# Reshaping a nanobody's contact surface on a putative Fe2+ transport protein from Clostridia

The target is a protein, probably involved in Fe2+ transport, from Clostridia; the sequence shown may be one domain of it.

Target sequence: MLKKGGIVLPLSMLPPGKKAVVVDIIGGESIRRRLIDMGIVRGVEILVVKNDVGPLIVGVGEMRFALGFGMAQKILVEEL

Starting nanobody, numbered sequentially along the chain: EVQLVESGGGLVQAGGSLRLSCVASGITIRYRFMAWYRQPPGNERDWVATIQGGDAVYADSVKGRFTVSRDNAKNTLYLQMNSLEPEDTATYYCWDLQTRIWGQGTLVTVSS

All structures and all changes in binding described here were computed, and none was measured.

## CDR3 at Pro10 and Met13

The first replacement was Leu97 to Ala, in CDR3 of the binder. The variant is expected to be a weaker binder, so Leu97 stayed. Leu97 had rested against the target's Pro10 and Met13; Ala97 kept only Met13. Nearby, the binder's Trp47 picked up the target's Leu2 and Leu76, while Tyr37 let go of Ile7. The likely reason is that the shorter side chain covered less of this nonpolar surface.

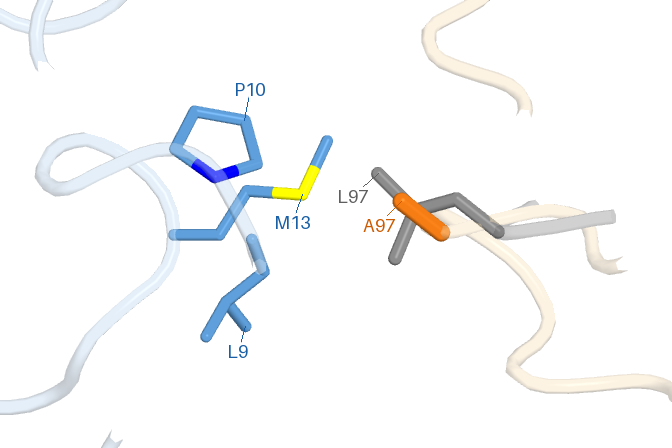
Leu97 to Ala, with the old side chain in gray, the new one in orange and the target's Leu9, Pro10 and Met13 in blue. Each close-up shows one of several predicted models, with close polar atoms joined by dashes; a bond that most other predictions lack is treated as absent in the text.

The same position was then changed from Leu97 to Arg. Predicted affinity fell sharply, and the running best was unchanged. The model reached no reliable placement for this variant, so its contacts cannot be compared with those of Leu97. A charged side chain probably suits the nonpolar surface of the target's Pro10 and Met13 poorly.

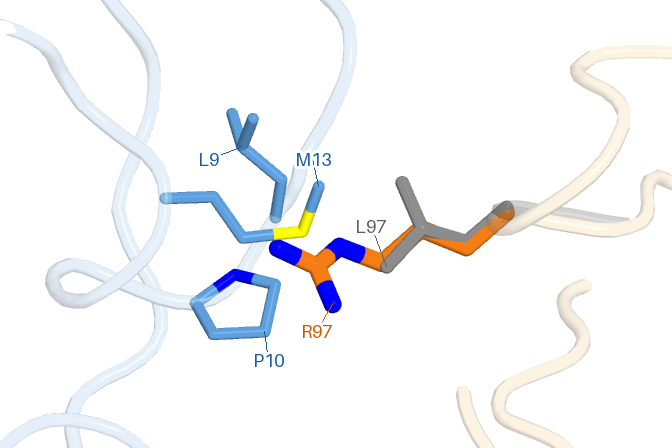
Leu97 to Arg, laid onto the earlier design's pose, with the target's Leu9, Pro10 and Met13.

## CDR2 beside Ile26 and Leu76

In CDR2, the replacement was Asp55 to Leu. It is computed to be unfavorable, by a plain margin, and Asp55 was kept. Leu55 still touched the target's Ile26, as Asp55 had. The losses lay elsewhere: the backbone hydrogen bond between the binder's Arg45 and the target's Gly5, and the salt bridge from the binder's Asp46 to the target's Lys4. Those missing polar contacts may account for the result, though why a change at 55 should disturb them is not clear.

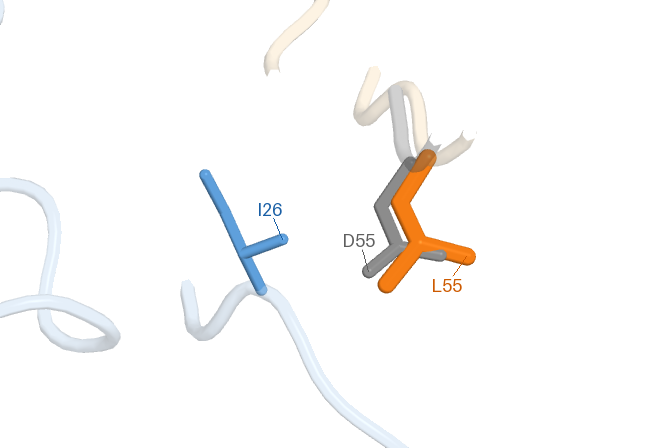
Asp55 to Leu, with the target's Ile26.

Thr50, also in CDR2, was changed to Pro. By the model this variant is less likely to bind, and Thr50 remained. Thr50 had sat against the target's Leu76; Pro50 met Val8 instead. The binder's Phe33 gained Val8 and its Val57 gained Leu76, but Arg45 lost its backbone hydrogen bond with Gly5 and Leu97 lost Pro10. The new nonpolar contacts apparently did not make up for those losses.

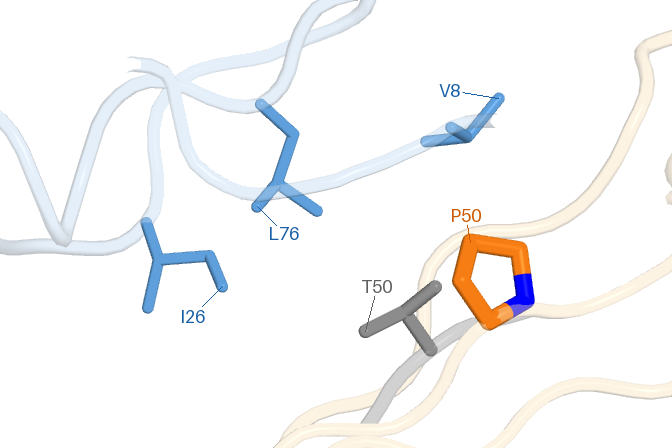
Thr50 to Pro, with the target's Val8, Ile26 and Leu76.

Next came Gln52 to Trp, at a CDR2 position that only grazed the target's Ile26 and Gln73. The outcome was a large predicted loss, and Gln52 stayed in place. No dependable pose emerged for the variant, leaving its contacts unknown. Trp is much bulkier than Gln, and it may simply have been too large for this spot.

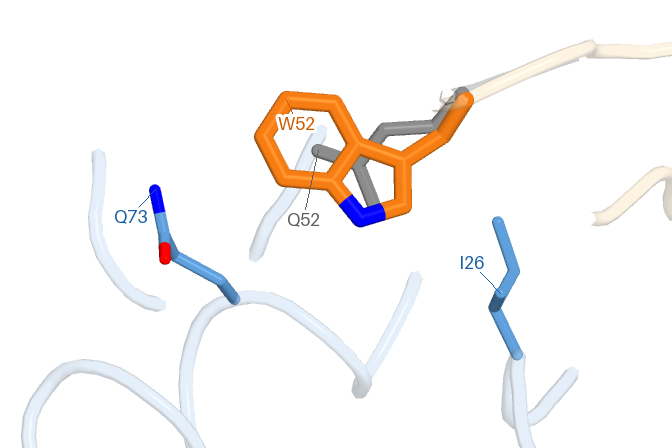
Gln52 to Trp, laid onto the earlier design's pose, with the target's Ile26 and Gln73.

Val57 to Leu was another CDR2 replacement. The variant is expected to be a much weaker binder and was not carried forward. Val57 had lain against the target's Asp24 and Ile26, whereas the position of Leu57 could not be modelled with any confidence. Both side chains are nonpolar, so the extra length of Leu is the likelier problem.

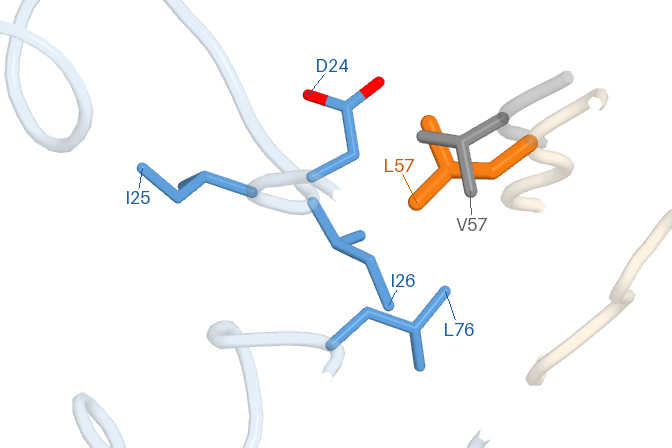
Val57 to Leu, with the target's Asp24, Ile25, Ile26 and Leu76.

## Leu97 and Thr50 revisited

Back in CDR3, Leu97 was changed to Phe. Predicted affinity dropped by a wide margin, and Leu97 was retained. Leu97 still had its contacts with the target's Pro10 and Met13 in the running best, but the model could not place the Phe97 variant reliably. Phe is nonpolar too, which suggests that its larger, flat ring was the difficulty.

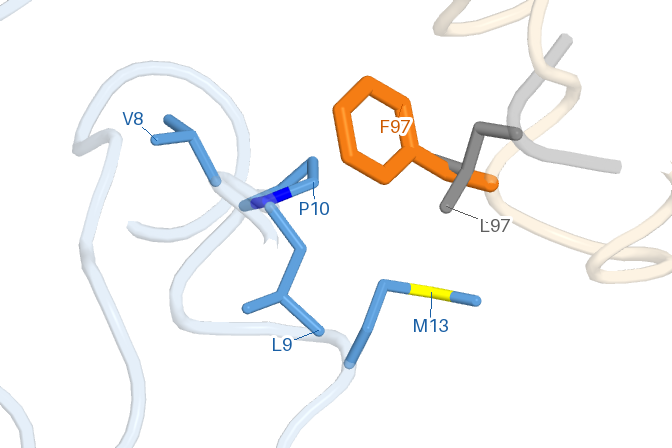
Leu97 to Phe, with the target's Val8, Leu9, Pro10 and Met13.

The following round took Thr50 to Ser. This is computed to be strongly unfavorable, so Thr50 stayed. Ser keeps the hydroxyl of Thr but lacks its methyl group, and the variant's pose was too uncertain to read. Losing that methyl may have weakened the packing against the target's Leu76, although so large a drop from so small a change is not really explained.

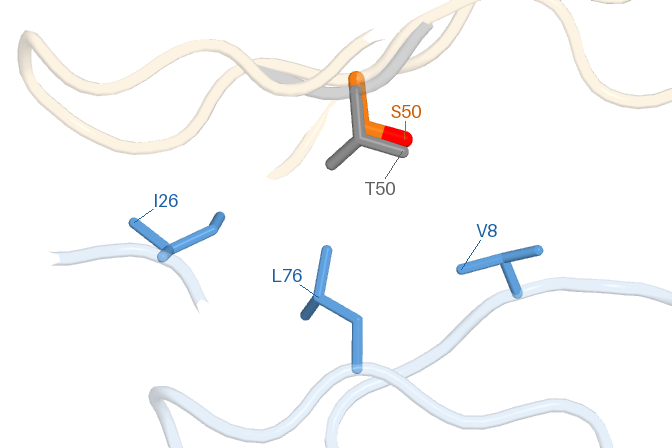
Thr50 to Ser, laid onto the earlier design's pose, with the target's Val8, Ile26 and Leu76.

## Phe33 in CDR1

Phe33 sits in CDR1 and covered the target's Pro10 and Leu76. Its replacement by Ile is expected to give a weaker binder, and Phe33 was kept. Ile33 held on to Pro10 but lost Leu76. The binder's Gln52 gained Ile26 and its Lys63 formed a salt bridge with Asp24, while the salt bridge between Asp46 and the target's Lys4 disappeared. An aromatic ring probably spans this surface better than the smaller Ile.

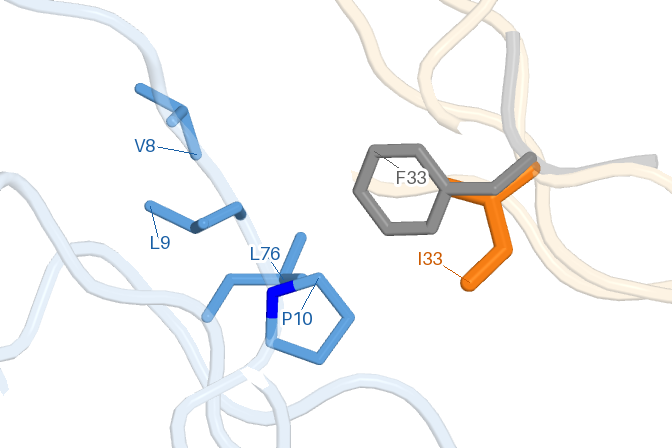
Phe33 to Ile, with the target's Val8, Leu9, Pro10 and Leu76.

A second replacement at this position was Phe33 to Trp. The model saw practically no difference in binding, and the running best kept Phe33. Trp33 retained the target's Pro10 and Leu76 and added Ile26 and Gln73. Broader contact therefore brought no predicted benefit, and the contacts do not show why.

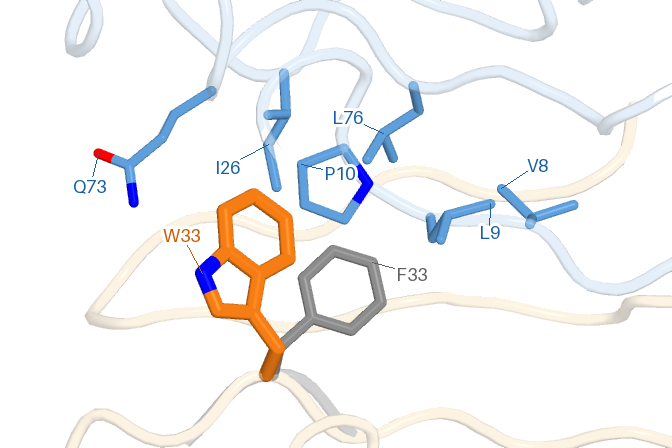
Phe33 to Trp, with the target's Val8, Leu9, Pro10, Ile26, Gln73 and Leu76.

## Position 95 in CDR3 and position 52 in CDR2

Trp95, in CDR3, was changed to Tyr. The variant is more likely to bind, by the model, and Tyr95 was carried forward. Like Trp95 before it, Tyr95 lay against the target's Ile7. Around it, the binder's Phe33 gained Gln73, and Leu97 exchanged Met13 for Leu9. The smaller aromatic ring may have let its neighbors settle better while keeping the contact with Ile7.

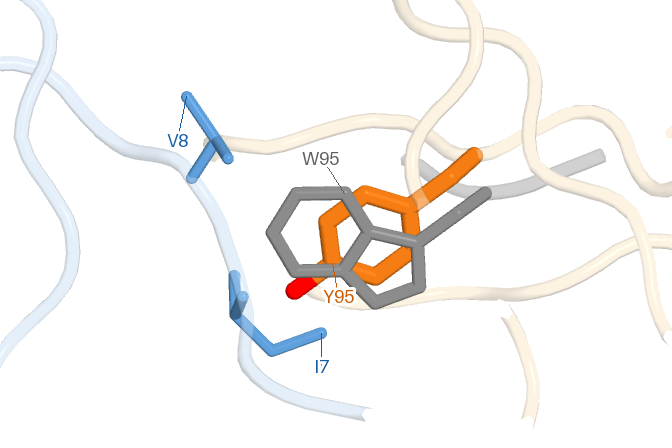
Trp95 to Tyr, with the target's Ile7 and Val8.

With Tyr95 in place, Gln52 was changed to Phe. Predicted affinity rose plainly, and Phe52 joined the running best. Gln52 had by now formed a hydrogen bond to the target's Lys74; Phe52 gave that up and lay against Gln73 instead. The likely gain is that a ring of this size covers more surface than Gln does, enough to offset the lost hydrogen bond.

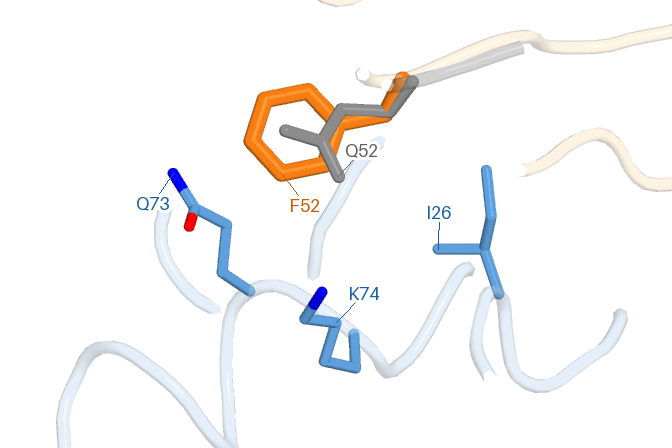
Gln52 to Phe, with the target's Ile26, Gln73 and Lys74.

## Residues at and behind the contact surface

Tyr31 to Phe, in CDR1, removed a single hydroxyl. Predicted binding was about level, and Tyr31 stayed. Neither side chain held a steady contact with the target, which fits the flat result. Farther off, the binder's Trp47 gained the target's Leu2 and Leu97 lost Pro10, with no net effect evident.

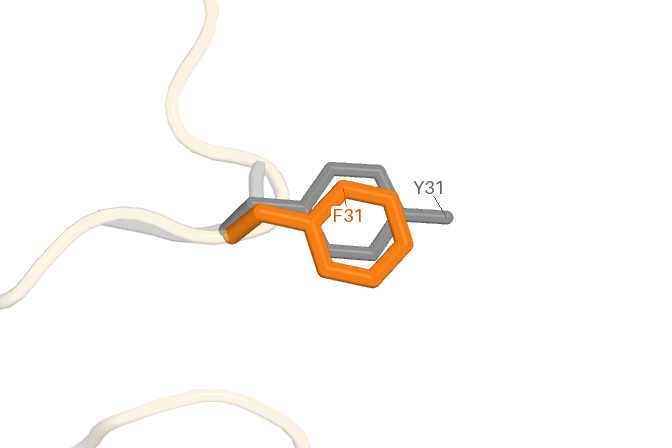
Tyr31 to Phe, where no target residue lies close enough to be drawn.

Position 52 was tested again, now as Phe52 to Trp. The result was a steep predicted loss, and Phe52 was kept. Phe52 had been resting against the target's Gln73, but the Trp52 variant had no pose worth trusting. As with the earlier change from Gln, the greater bulk of Trp is the probable obstacle.

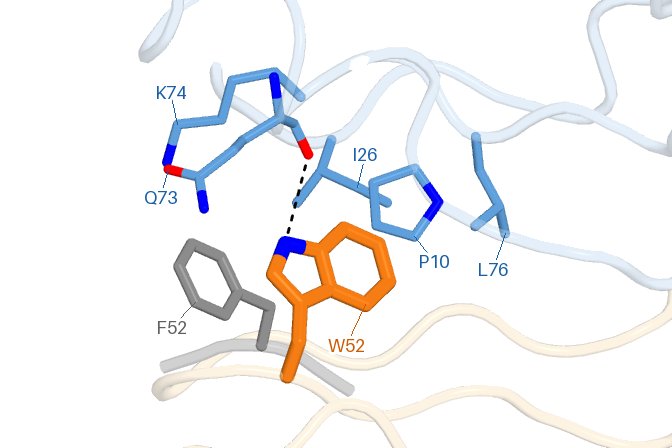
Phe52 to Trp, with the target's Pro10, Ile26, Gln73, Lys74 and Leu76.

Asp55 was then changed to Ala. This variant is expected to be a far weaker binder, and Asp55 remained. In the running best Asp55 touched the target's Gly27; Ala55 merely skimmed Ile26, and the binder's Phe52 lost its contact with Gln73. A small nonpolar side chain evidently did not replace what the acidic one supplied, perhaps in part through its effect on Phe52.

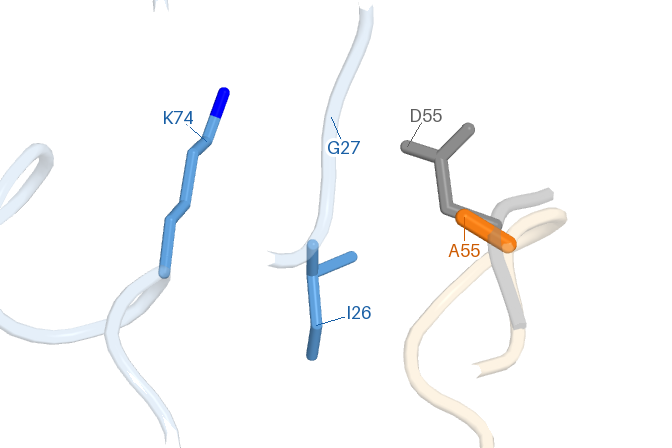
Asp55 to Ala, with the target's Ile26, Gly27 and Lys74.

In CDR3, Gln98 was changed to Ile. The change is computed to be highly unfavorable, and Gln98 was retained. Gln98 had made no steady contact with the target, and the variant's pose was unreliable, so the contacts offer no explanation. One possibility is that a polar side chain suits the loop itself better here.

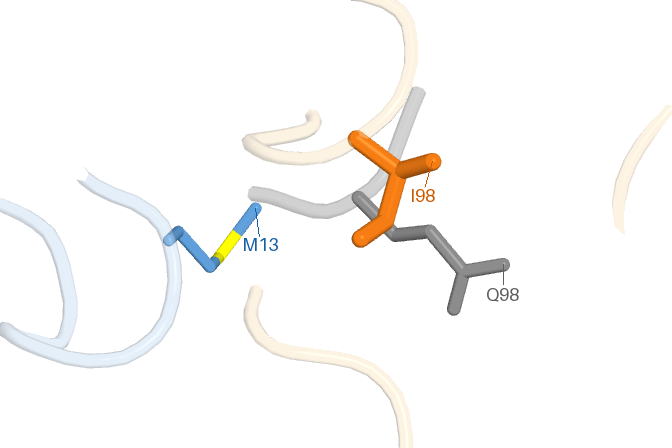
Gln98 to Ile, with the target's Met13.

Ile51 to Met was a CDR2 replacement at a residue that just brushed the target's Ile26. By the model, the variant is much less likely to bind, and Ile51 was kept. Without a trustworthy pose for Met51, the cause stays open. Since Ile51 had so little contact to lose, the longer, more flexible Met may have disturbed the loop rather than the interface directly.

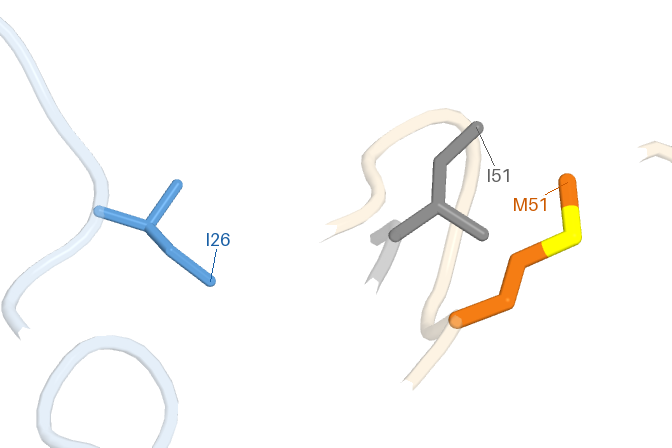
Ile51 to Met, with the target's Ile26.

Thr50 was changed once more, to Leu. Predicted affinity fell heavily, and Thr50 stayed. Leu50 lost the target's Leu76 and made only slight contact with Val8 and Pro10. The binder's Phe33 and Leu97 both gained Met13, and Val57 gained Leu76. Against that, Arg45 lost its backbone hydrogen bond with Gly5, Asp55 lost Gly27 and Leu97 lost Pro10. Leu is probably too large here, shifting its surroundings.

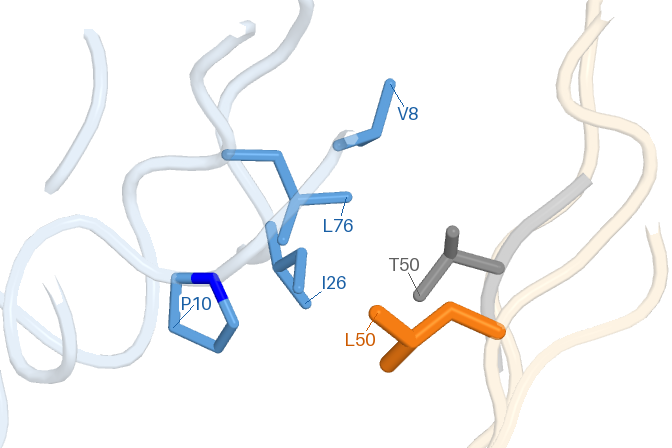
Thr50 to Leu, with the target's Val8, Pro10, Ile26 and Leu76.

At position 97, the replacement was Leu97 to Val. It brought a plain predicted gain, and Val97 was carried forward. Leu97 had been touching the target's Leu9 and Pro10; Val97 kept Leu9 and exchanged Pro10 for Met13. A slightly smaller nonpolar side chain seems to fit this surface better, though the contact count alone would not have revealed it.

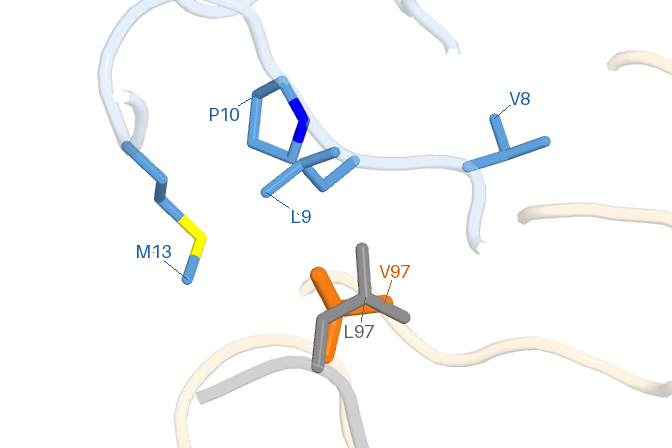
Leu97 to Val, with the target's Val8, Leu9, Pro10 and Met13.

## The resulting interface

The overall best design carried Tyr95, Phe52 and Val97 together, and it is predicted to bind far more strongly than the starting nanobody.

Final sequence: EVQLVESGGGLVQAGGSLRLSCVASGITIRYRFMAWYRQPPGNERDWVATIFGGDAVYADSVKGRFTVSRDNAKNTLYLQMNSLEPEDTATYYCYDVQTRIWGQGTLVTVSS

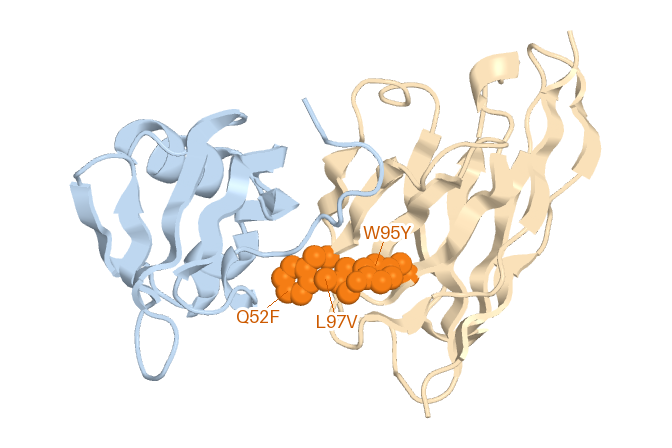
The whole final complex, with the target in pale blue, the binder in pale orange and the side chains that differ from the start as orange spheres.

## What this target wants from a binder

The predictions favor a mostly nonpolar contact surface of closely matched size, with polar contacts at its edge.

At position 97, facing the target's Leu9, Pro10 and Met13, they favor a mid-sized aliphatic side chain: Val over Leu, and Leu over Ala, Arg or Phe. Val was tried only after positions 95 and 52 had changed, so its advantage may depend on them. At 95, Tyr was preferred to Trp against Ile7. At 33, an aromatic side chain is the better choice: Phe and Trp came out level, and Ile fell behind.

CDR2 tolerated little. Position 50 favored Thr over Ser, Pro and Leu, and position 57 favored Val over Leu. At 52, Phe was preferred to Gln, while Trp fared badly in both settings. Phe52 shows no steady contact in the final model, so its benefit may be partly indirect. Asp55 is best left acidic, since both nonpolar replacements were unfavorable. Ile51 and Gln98 also merit caution, despite touching the target little or not at all.

Several framework contacts were never tested by replacement, but they recur in the final model: Tyr37 and Glu44 each hydrogen-bond to the target's backbone, at Val8 and Gly5, and Asp60 forms a salt bridge with Arg42. They are sensible to preserve. Lys63 lies near Arg42, a pairing of like charges that might be worth relieving, though no round examined it.